The starting design was a nanobody modelled against an oxidoreductase C-terminal domain-containing protein from Actinomycetes, with its CDR2 lying across the target's strands.

Target sequence: MSSPPARGPANWSYWYDSRIQFVGVPQADEIRVVWGSVDEHRFVALYRQGDRVTGALAVNGQREIMKYRMQIGRRTSWEEALEFAAKRNAAAPASA

Starting nanobody: DVQLQASGGGSVQAGGSLRLSCVASQNIIDFNILGWYRQVPGSQRERVALISGPITLYAGSVEGRFTISRDNAKNSIYLQMNNLKPEDSAVYYCRAQRDGSYWGQGTQVTVSS

Folding the sequences together gives this model.
Amino acid sequence: MSSPPARGPANWSYWYDSRIQFVGVPQADEIRVVWGSVDEHRFVALYRQGDRVTGALAVNGQREIMKYRMQIGRRTSWEEALEFAAKRNAAAPASA
Amino acid sequence: DVQLQASGGGSVQAGGSLRLSCVASQNIIDFNILGWYRQVPGSQRERVALISGPITLYAGSVEGRFTISRDNAKNSIYLQMNNLKPEDSAVYYCRAQRDGSYWGQGTQVTVSS
């Protein structure tokens, strides 16, 4: 974590306000963080089964995970999901 | 229809250790997020530790001292609590989340100074 929280006791406020979401199924051959950082408590991780993205976990990544919900529902390939993530990361600035 | 049974609580001096266990009536591999929460009477239940696949997340107040783990063969999740402090005293609940959430009954942890 590169900076302290803005309010309250640092650890309590930061953790209490975190939004945690999961889409799809948790069984996975491979899991990859495609946006953000686990250490910063701000990330999206994709869950792979075979050649498809079948799940996603987000912490404080509500807007980002919504885009993968559609891909999981459409049975998008793993490689296509990674390409999407790469394009999103290149186009989106870091949160201010 | 999913039952969770938490155990392993007790009384311990500050600096001590405890290991909590939570046994599920169904395969825990089928749940999206497994975790431990705690609650002091009169306060909101707060998240302590979560596990989803290989990813673990901790409240800042317990990071470095607590470790969440799971054993799929035993349908169990665990919370190893080291270097316990009086402020860790609470009822600890396990939670298993799929489409909905299922909660254990809780196990009391009391840390004396």
């Amino acid at each position: 974590m590169s900076s302290p929280p803005a309010r309250g006791p640092a650890n309590w406020s930061y953790w209490y306000d975190s939004r945690i979401q999961f889409v799809g199924v948790p069984q996975a051959d491979e899991i990859r963080v495609v946006w953000g950082s686990v250490d910063e408590h701000r990330f999206v991780a994709l869950y792979r089964q075979g050649d498809r993205v079948t799940g996603a976990l987000a912490v404080n990544g509500q807007r980002e995970i919504m885009k993968y919900r559609m891909q999981i529902g459409r049975r998008t390939s793993w490689e296509e999901a990674l390409e999407f993530a790469a394009k999103r990361n290149a186009a989106a600035p870091a949160s201010a | 229809d999913v039952q969770l049974q938490a155990s392993g609580g007790g009384s311990v001096q500050a600096g001590g250790s405890l290991r909590l266990s939570c046994v599920a009536s169904q395969n825990i591999i089928d749940f999206n997020i497994l975790g431990w929460y705690r609650q002091v009477p009169g306060s909101q239940r707060e998240r302590v530790a979560l596990i989803s696949g290989p990813i673990t997340l901790y409240a800042g107040s317990v990071e470095g001292r607590f470790t969440i783990s799971r054993d799929n063969a035993k349908n169990s999740i665990y919370l190893q609590m080291n270097n316990l402090k009086p402020e860790d005293s609470a009822v600890y609940y396990c939670r298993a989340q799929r489409d909905g959430s299922y909660w254990g009954q809780g196990t009391q942890v009391t840390v004396s100074s």

Residues are numbered sequentially along each chain, not by an antibody scheme. In CDR2, L50, P54, I55 and L57 covered a hydrophobic surface formed by target I20, I31, F43, L57 and V59, while binder S52 hydrogen-bonded to target Y47. CDR1 reached target F22 and Q27, and framework R47 bonded to the backbone of target W15 and S18. All structures here were computed rather than measured, and each change in binding reflects how a structure prediction model rated the variant's interface.

Round 1 tried F31K/Y58E, replacing aromatics that only grazed the target, F31 at target P26 and Y58 at target W15 and H41. The variant ranked lower than the start, which remained the reference, the best design so far. It could not be placed reliably, so contacts offer no explanation.

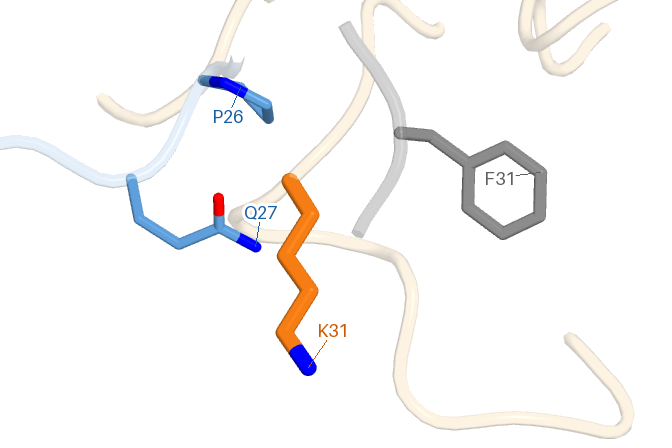
F31K overlaid on the earlier pose, with the old side chain gray, the new one orange, and target P26 and Q27 blue. Throughout, dashed lines are the polar contacts of just the one model drawn; the description keeps to bonds found in a majority of the models.

Round 2 made N32R/G53Y. N32 had rested against target F22, and G53 had brushed target I31 and Y47. The pair was predicted to bind far better and became the reference. R32 kept target F22, reached target P26 and hydrogen-bonded to the backbone of target G24, although binder I33 and Q44 lost their packing. Since Y53 made only slight contact, arginine's reach and hydrogen-bond donors seem the likelier cause, but the substitutions were not separated.

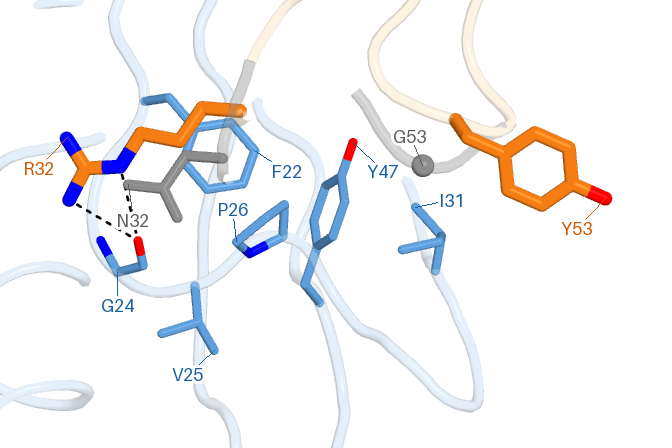
N32R/G53Y with target F22, G24, P26, I31 and Y47.

In round 3, P54L/L57G altered residues that lay against target I31 and F43, respectively. It ranked far lower. The nanobody adopted a different pose, with L54 on target I31, F43 and L57, and G57 skimming target P9, W12 and W15. Removing the binder's leucine at 57 may have cost a hydrophobic anchor.

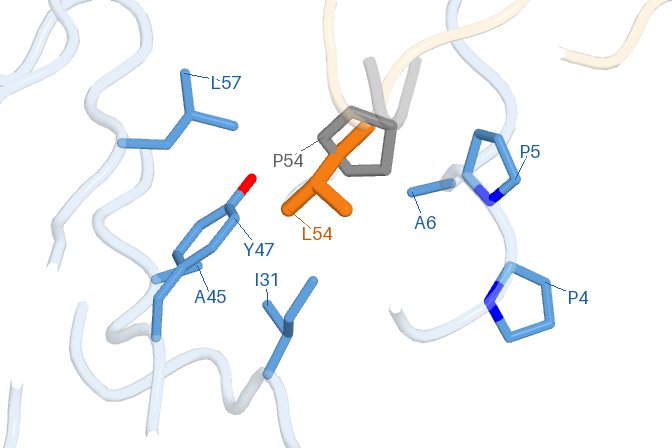
P54L near target I31, A45, Y47 and L57, with the old binder overlaid on the new pose.

Round 4 introduced S52H/Y58G. S52 had bonded to target Y47 through both backbone and side chain and nestled against target L57, while Y58 grazed target W15 and H41. The variant underperformed badly in silico and had no dependable pose. Histidine may be too bulky for the serine's site, and glycine may have loosened CDR2.

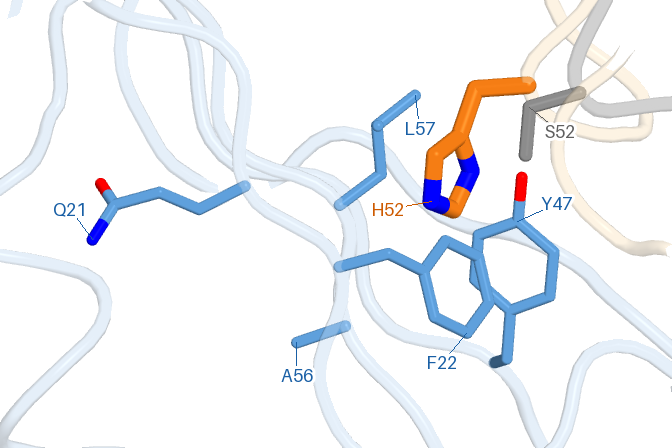
S52H overlaid on the earlier pose, near target F22, Y47 and L57.

Round 5, R32A/Y53F, replaced the arginine engaging target F22, G24 and P26 and the tyrosine brushing target I31 and Y47. Predicted binding was far worse, and the placement was uncertain. Losing most of the arginine plausibly mattered more than losing the tyrosine's hydroxyl.

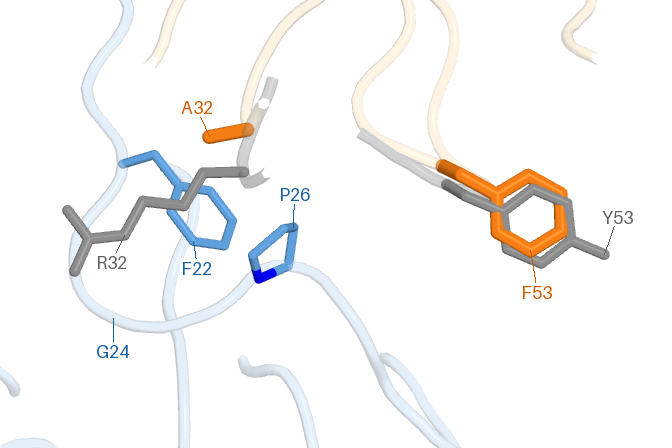
R32A/Y53F with target F22, G24 and P26.

Round 6 tested F31I/R95Y. F31 had lightly touched target P26, and R95 in CDR3 had no consistent target partner. The design ranked far lower. Neither position changed its contacts, and binder R32 even gained a bond to the backbone of target F22, so the contacts do not account for the drop.

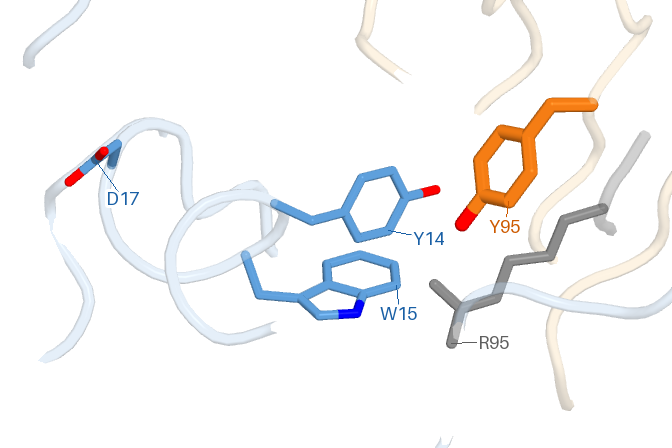
R95Y with target Y14, W15 and D17.

In round 7, L50K/S52G changed the leucine against target I20 and the serine bonded to target Y47. This variant was predicted to bind far worse, with no trustworthy pose. A charge beside a hydrophobic side chain and the loss of a bonding hydroxyl could each have been costly.

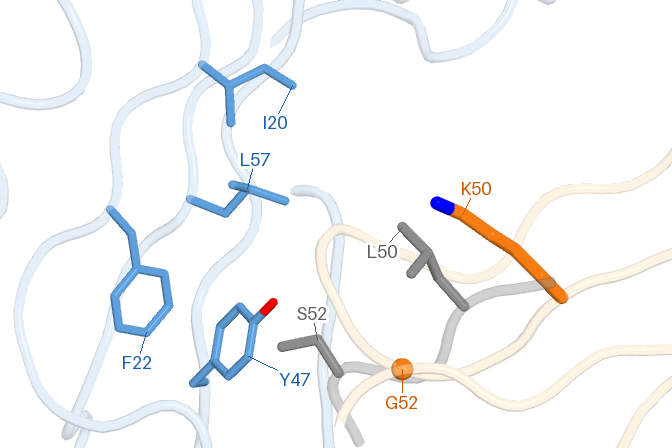
L50K/S52G with target I20, F22, Y47 and L57.

Round 8 made I29V/Y58F. The backbone of I29 had bonded to target Q27, while Y58 skimmed target W15 and H41. The pair underperformed the reference in silico. V29 kept the bond, as a backbone interaction can, and the F58 backbone gained one to target H41, leaving the decline unexplained.

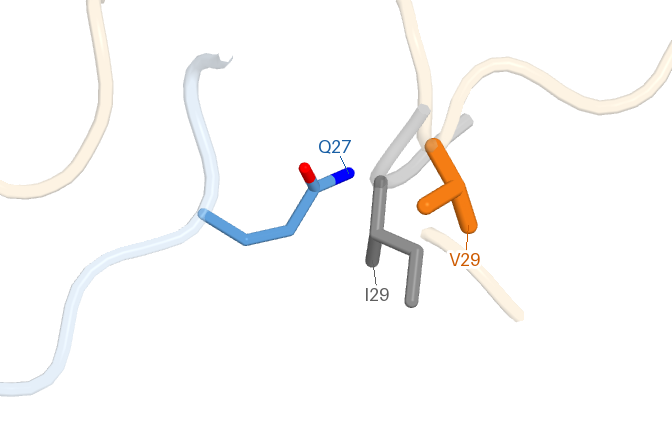
I29V beside target Q27.

Round 9, I29V/Y53L, repeated the substitution beside target Q27 and replaced the tyrosine bordering target I31 and Y47. It ranked far lower. Both positions kept their contacts, but the pose shifted: binder S52 left target L57, while binder R32 and I33 gained contacts with target F22. The rearrangement may have seated CDR2 less well.

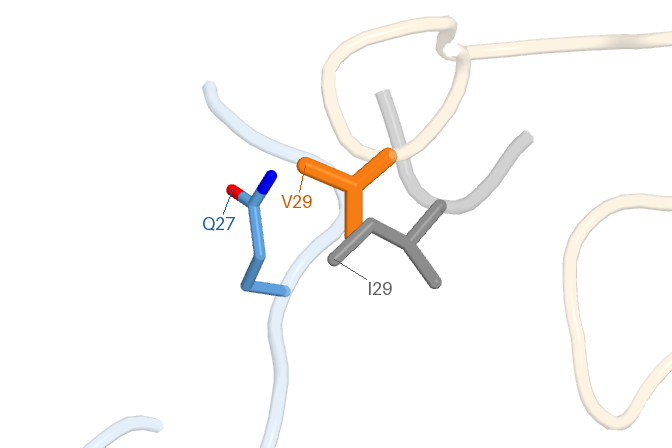
I29V, from the I29V/Y53L pair, with target Q27.

Round 10 applied F31L/Y58H to the aromatics that grazed target P26 and target W15 and H41, respectively. The result was predicted to bind worse. L31 and H58 remained marginal, while binder I33 and L57 gained packing. Every variant replacing F31 had ranked lower, suggesting that its ring might support CDR1, though it was never changed alone.

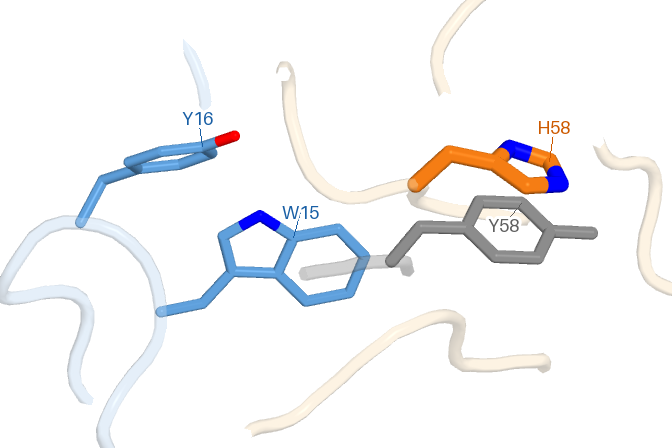
Y58H with target W15 and Y16.

In round 11, R32N/P54A restored asparagine where arginine had met target F22, G24 and P26, and replaced the proline on target I31. The variant ranked lower. In a shifted pose, N32 retained only target F22, and A54 scarcely reached target I31. Binder Y53 gained packing on target A28, but binder D30 lost its bond to target Q27, and binder S52 its contact with target L57. This fits a useful role for arginine's reach.

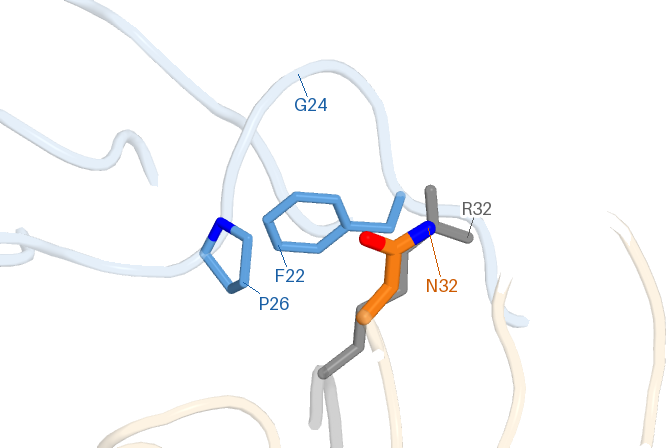
R32N with target F22, G24 and P26.

Round 12 tried L50I/P54S, at residues resting on target I20 and I31, respectively. It outperformed the reference in silico, and both substitutions were carried forward. I50 stayed on target I20, while S54 made little contact. Binder Y53 now lay against target A28 and I31 and bonded to the backbone of target D29, although binder S52 lost its backbone bond to target Y47 and its packing. Removing proline may have let the loop settle differently, but the reshaped side chain at 50 could also have contributed.

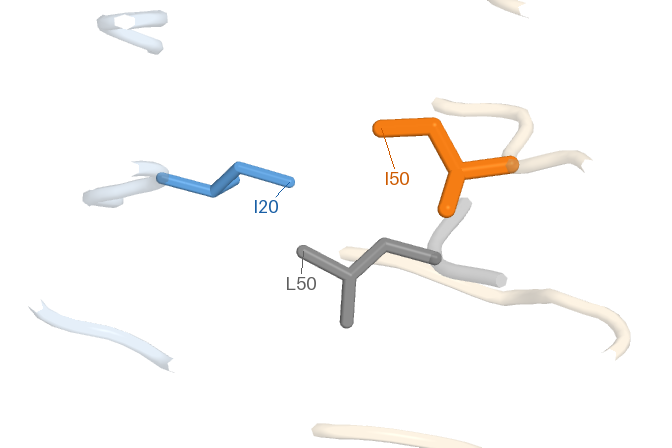
L50I beside target I20.

Round 13 introduced Y53N/Y58H. Y53 had contacted target A28, D29, I31 and Y47, while Y58 only brushed target H41. The variant ranked higher and became the reference. With a shift in pose, N53 bonded to the backbone of target P26 and rested on target I31, and the H58 backbone bonded to target H41. Binder S52 regained its backbone bond, while binder R32 lost target P26 and binder R47 lost target W15. A compact amide may suit this target loop's exposed backbone, though neither substitution was isolated.

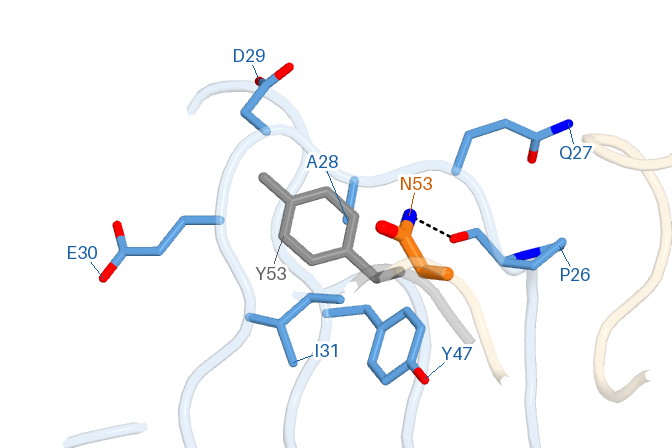
Y53N with target P26, A28, D29, I31 and Y47.

In round 14, I33L/N53R changed the isoleucine against target F22 and L57 and the asparagine bonded to target P26. Predicted binding was much worse. The pose moved, L33 switched to target I20, and R53 bonded to the backbone of target A28 while lying on target I31 and Y47. Binder S52 lost its backbone bond again. The new contacts apparently could not make up for those displaced.

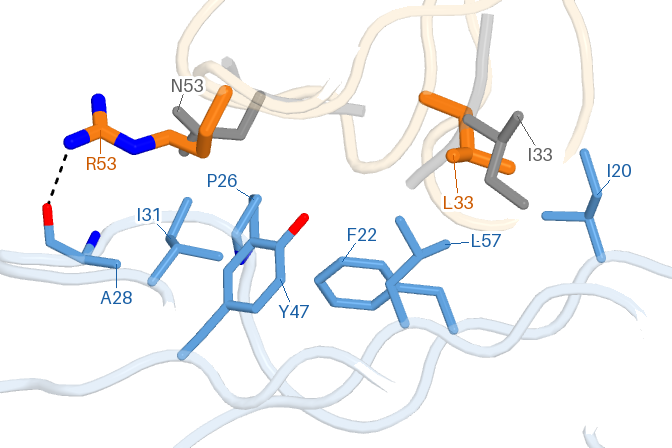
I33L/N53R with target I20, F22, P26, A28, I31, Y47 and L57.

Round 15 tested R32F/L57F. R32 had engaged target F22 and G24, and binder L57 had lain against target H41 and V59. The pair underperformed by a wide margin in silico. F32 covered target F22 and P26, and F57 kept the leucine's partners, but the hydrogen bonds to target G24 and from binder H58 to target H41 disappeared. Aromatic packing seemingly did not compensate for those polar interactions.

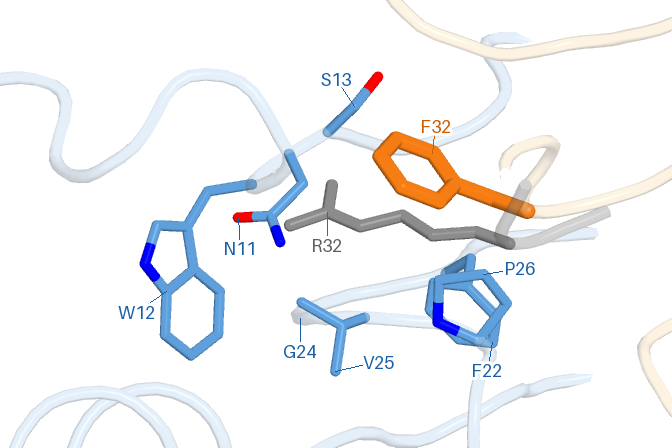
R32F with target W12, F22, G24 and P26.

Round 16, I29M/S52Y, altered the residues hydrogen-bonded to target Q27 and Y47, respectively. It ranked far lower and could not be positioned with confidence. Together with the histidine and glycine variants, this suggests that position 52 needs both small size and a hydroxyl, although each carried a second substitution.

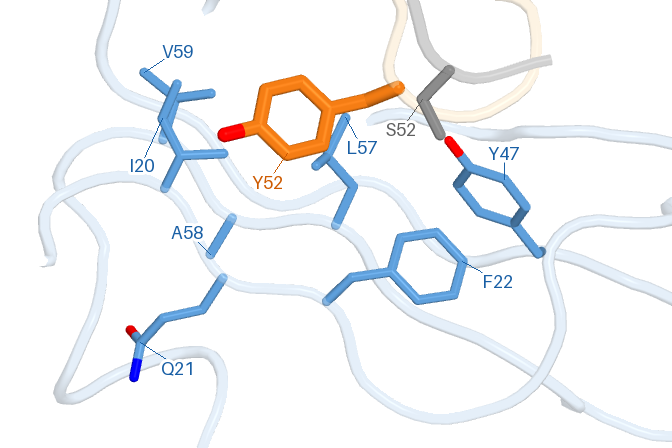
S52Y overlaid on the earlier pose, near target I20, F22, Y47 and L57.

The best design overall came from round 13 and carried N32R/L50I/G53N/P54S/Y58H relative to the start. It was predicted to bind far better than the start, with a confidently modelled interface.

Final nanobody: DVQLQASGGGSVQAGGSLRLSCVASQNIIDFRILGWYRQVPGSQRERVAIISNSITLHAGSVEGRFTISRDNAKNSIYLQMNNLKPEDSAVYYCRAQRDGSYWGQGTQVTVSS

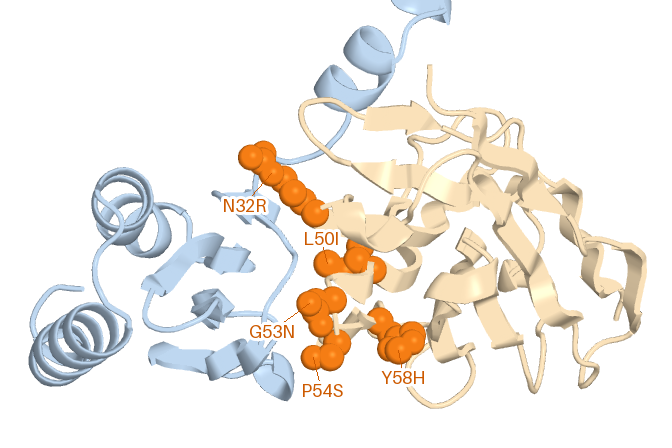
The final complex, with the target pale blue, the binder pale orange and side chains that differ from the start as orange spheres.

For this target, the predictions favor aliphatic side chains over the hydrophobic strands: binder I33 on target F22 and L57, binder I50 on target I20, binder I55 on target I31, F43 and L57, and binder L57 on target H41 and V59. Around these they favor hydrogen bonds, from a long arginine at 32 to target G24, a small serine at 52 to target Y47, and an asparagine at 53 to target P26. Binder I29 and D30 hold target Q27, and the binder's backbone at 58 holds target H41. In the framework, R45 rests on target W12, and R47 forms a salt bridge with target D17, though close to the like-charged target R19.

Because substitutions came in pairs, the cautions are inferences. The predictions disfavor replacing binder R32 or S52, putting a charge at 50, stripping the side chain from 57, and assuming that binder F31 or R95 is free to change because it makes little contact.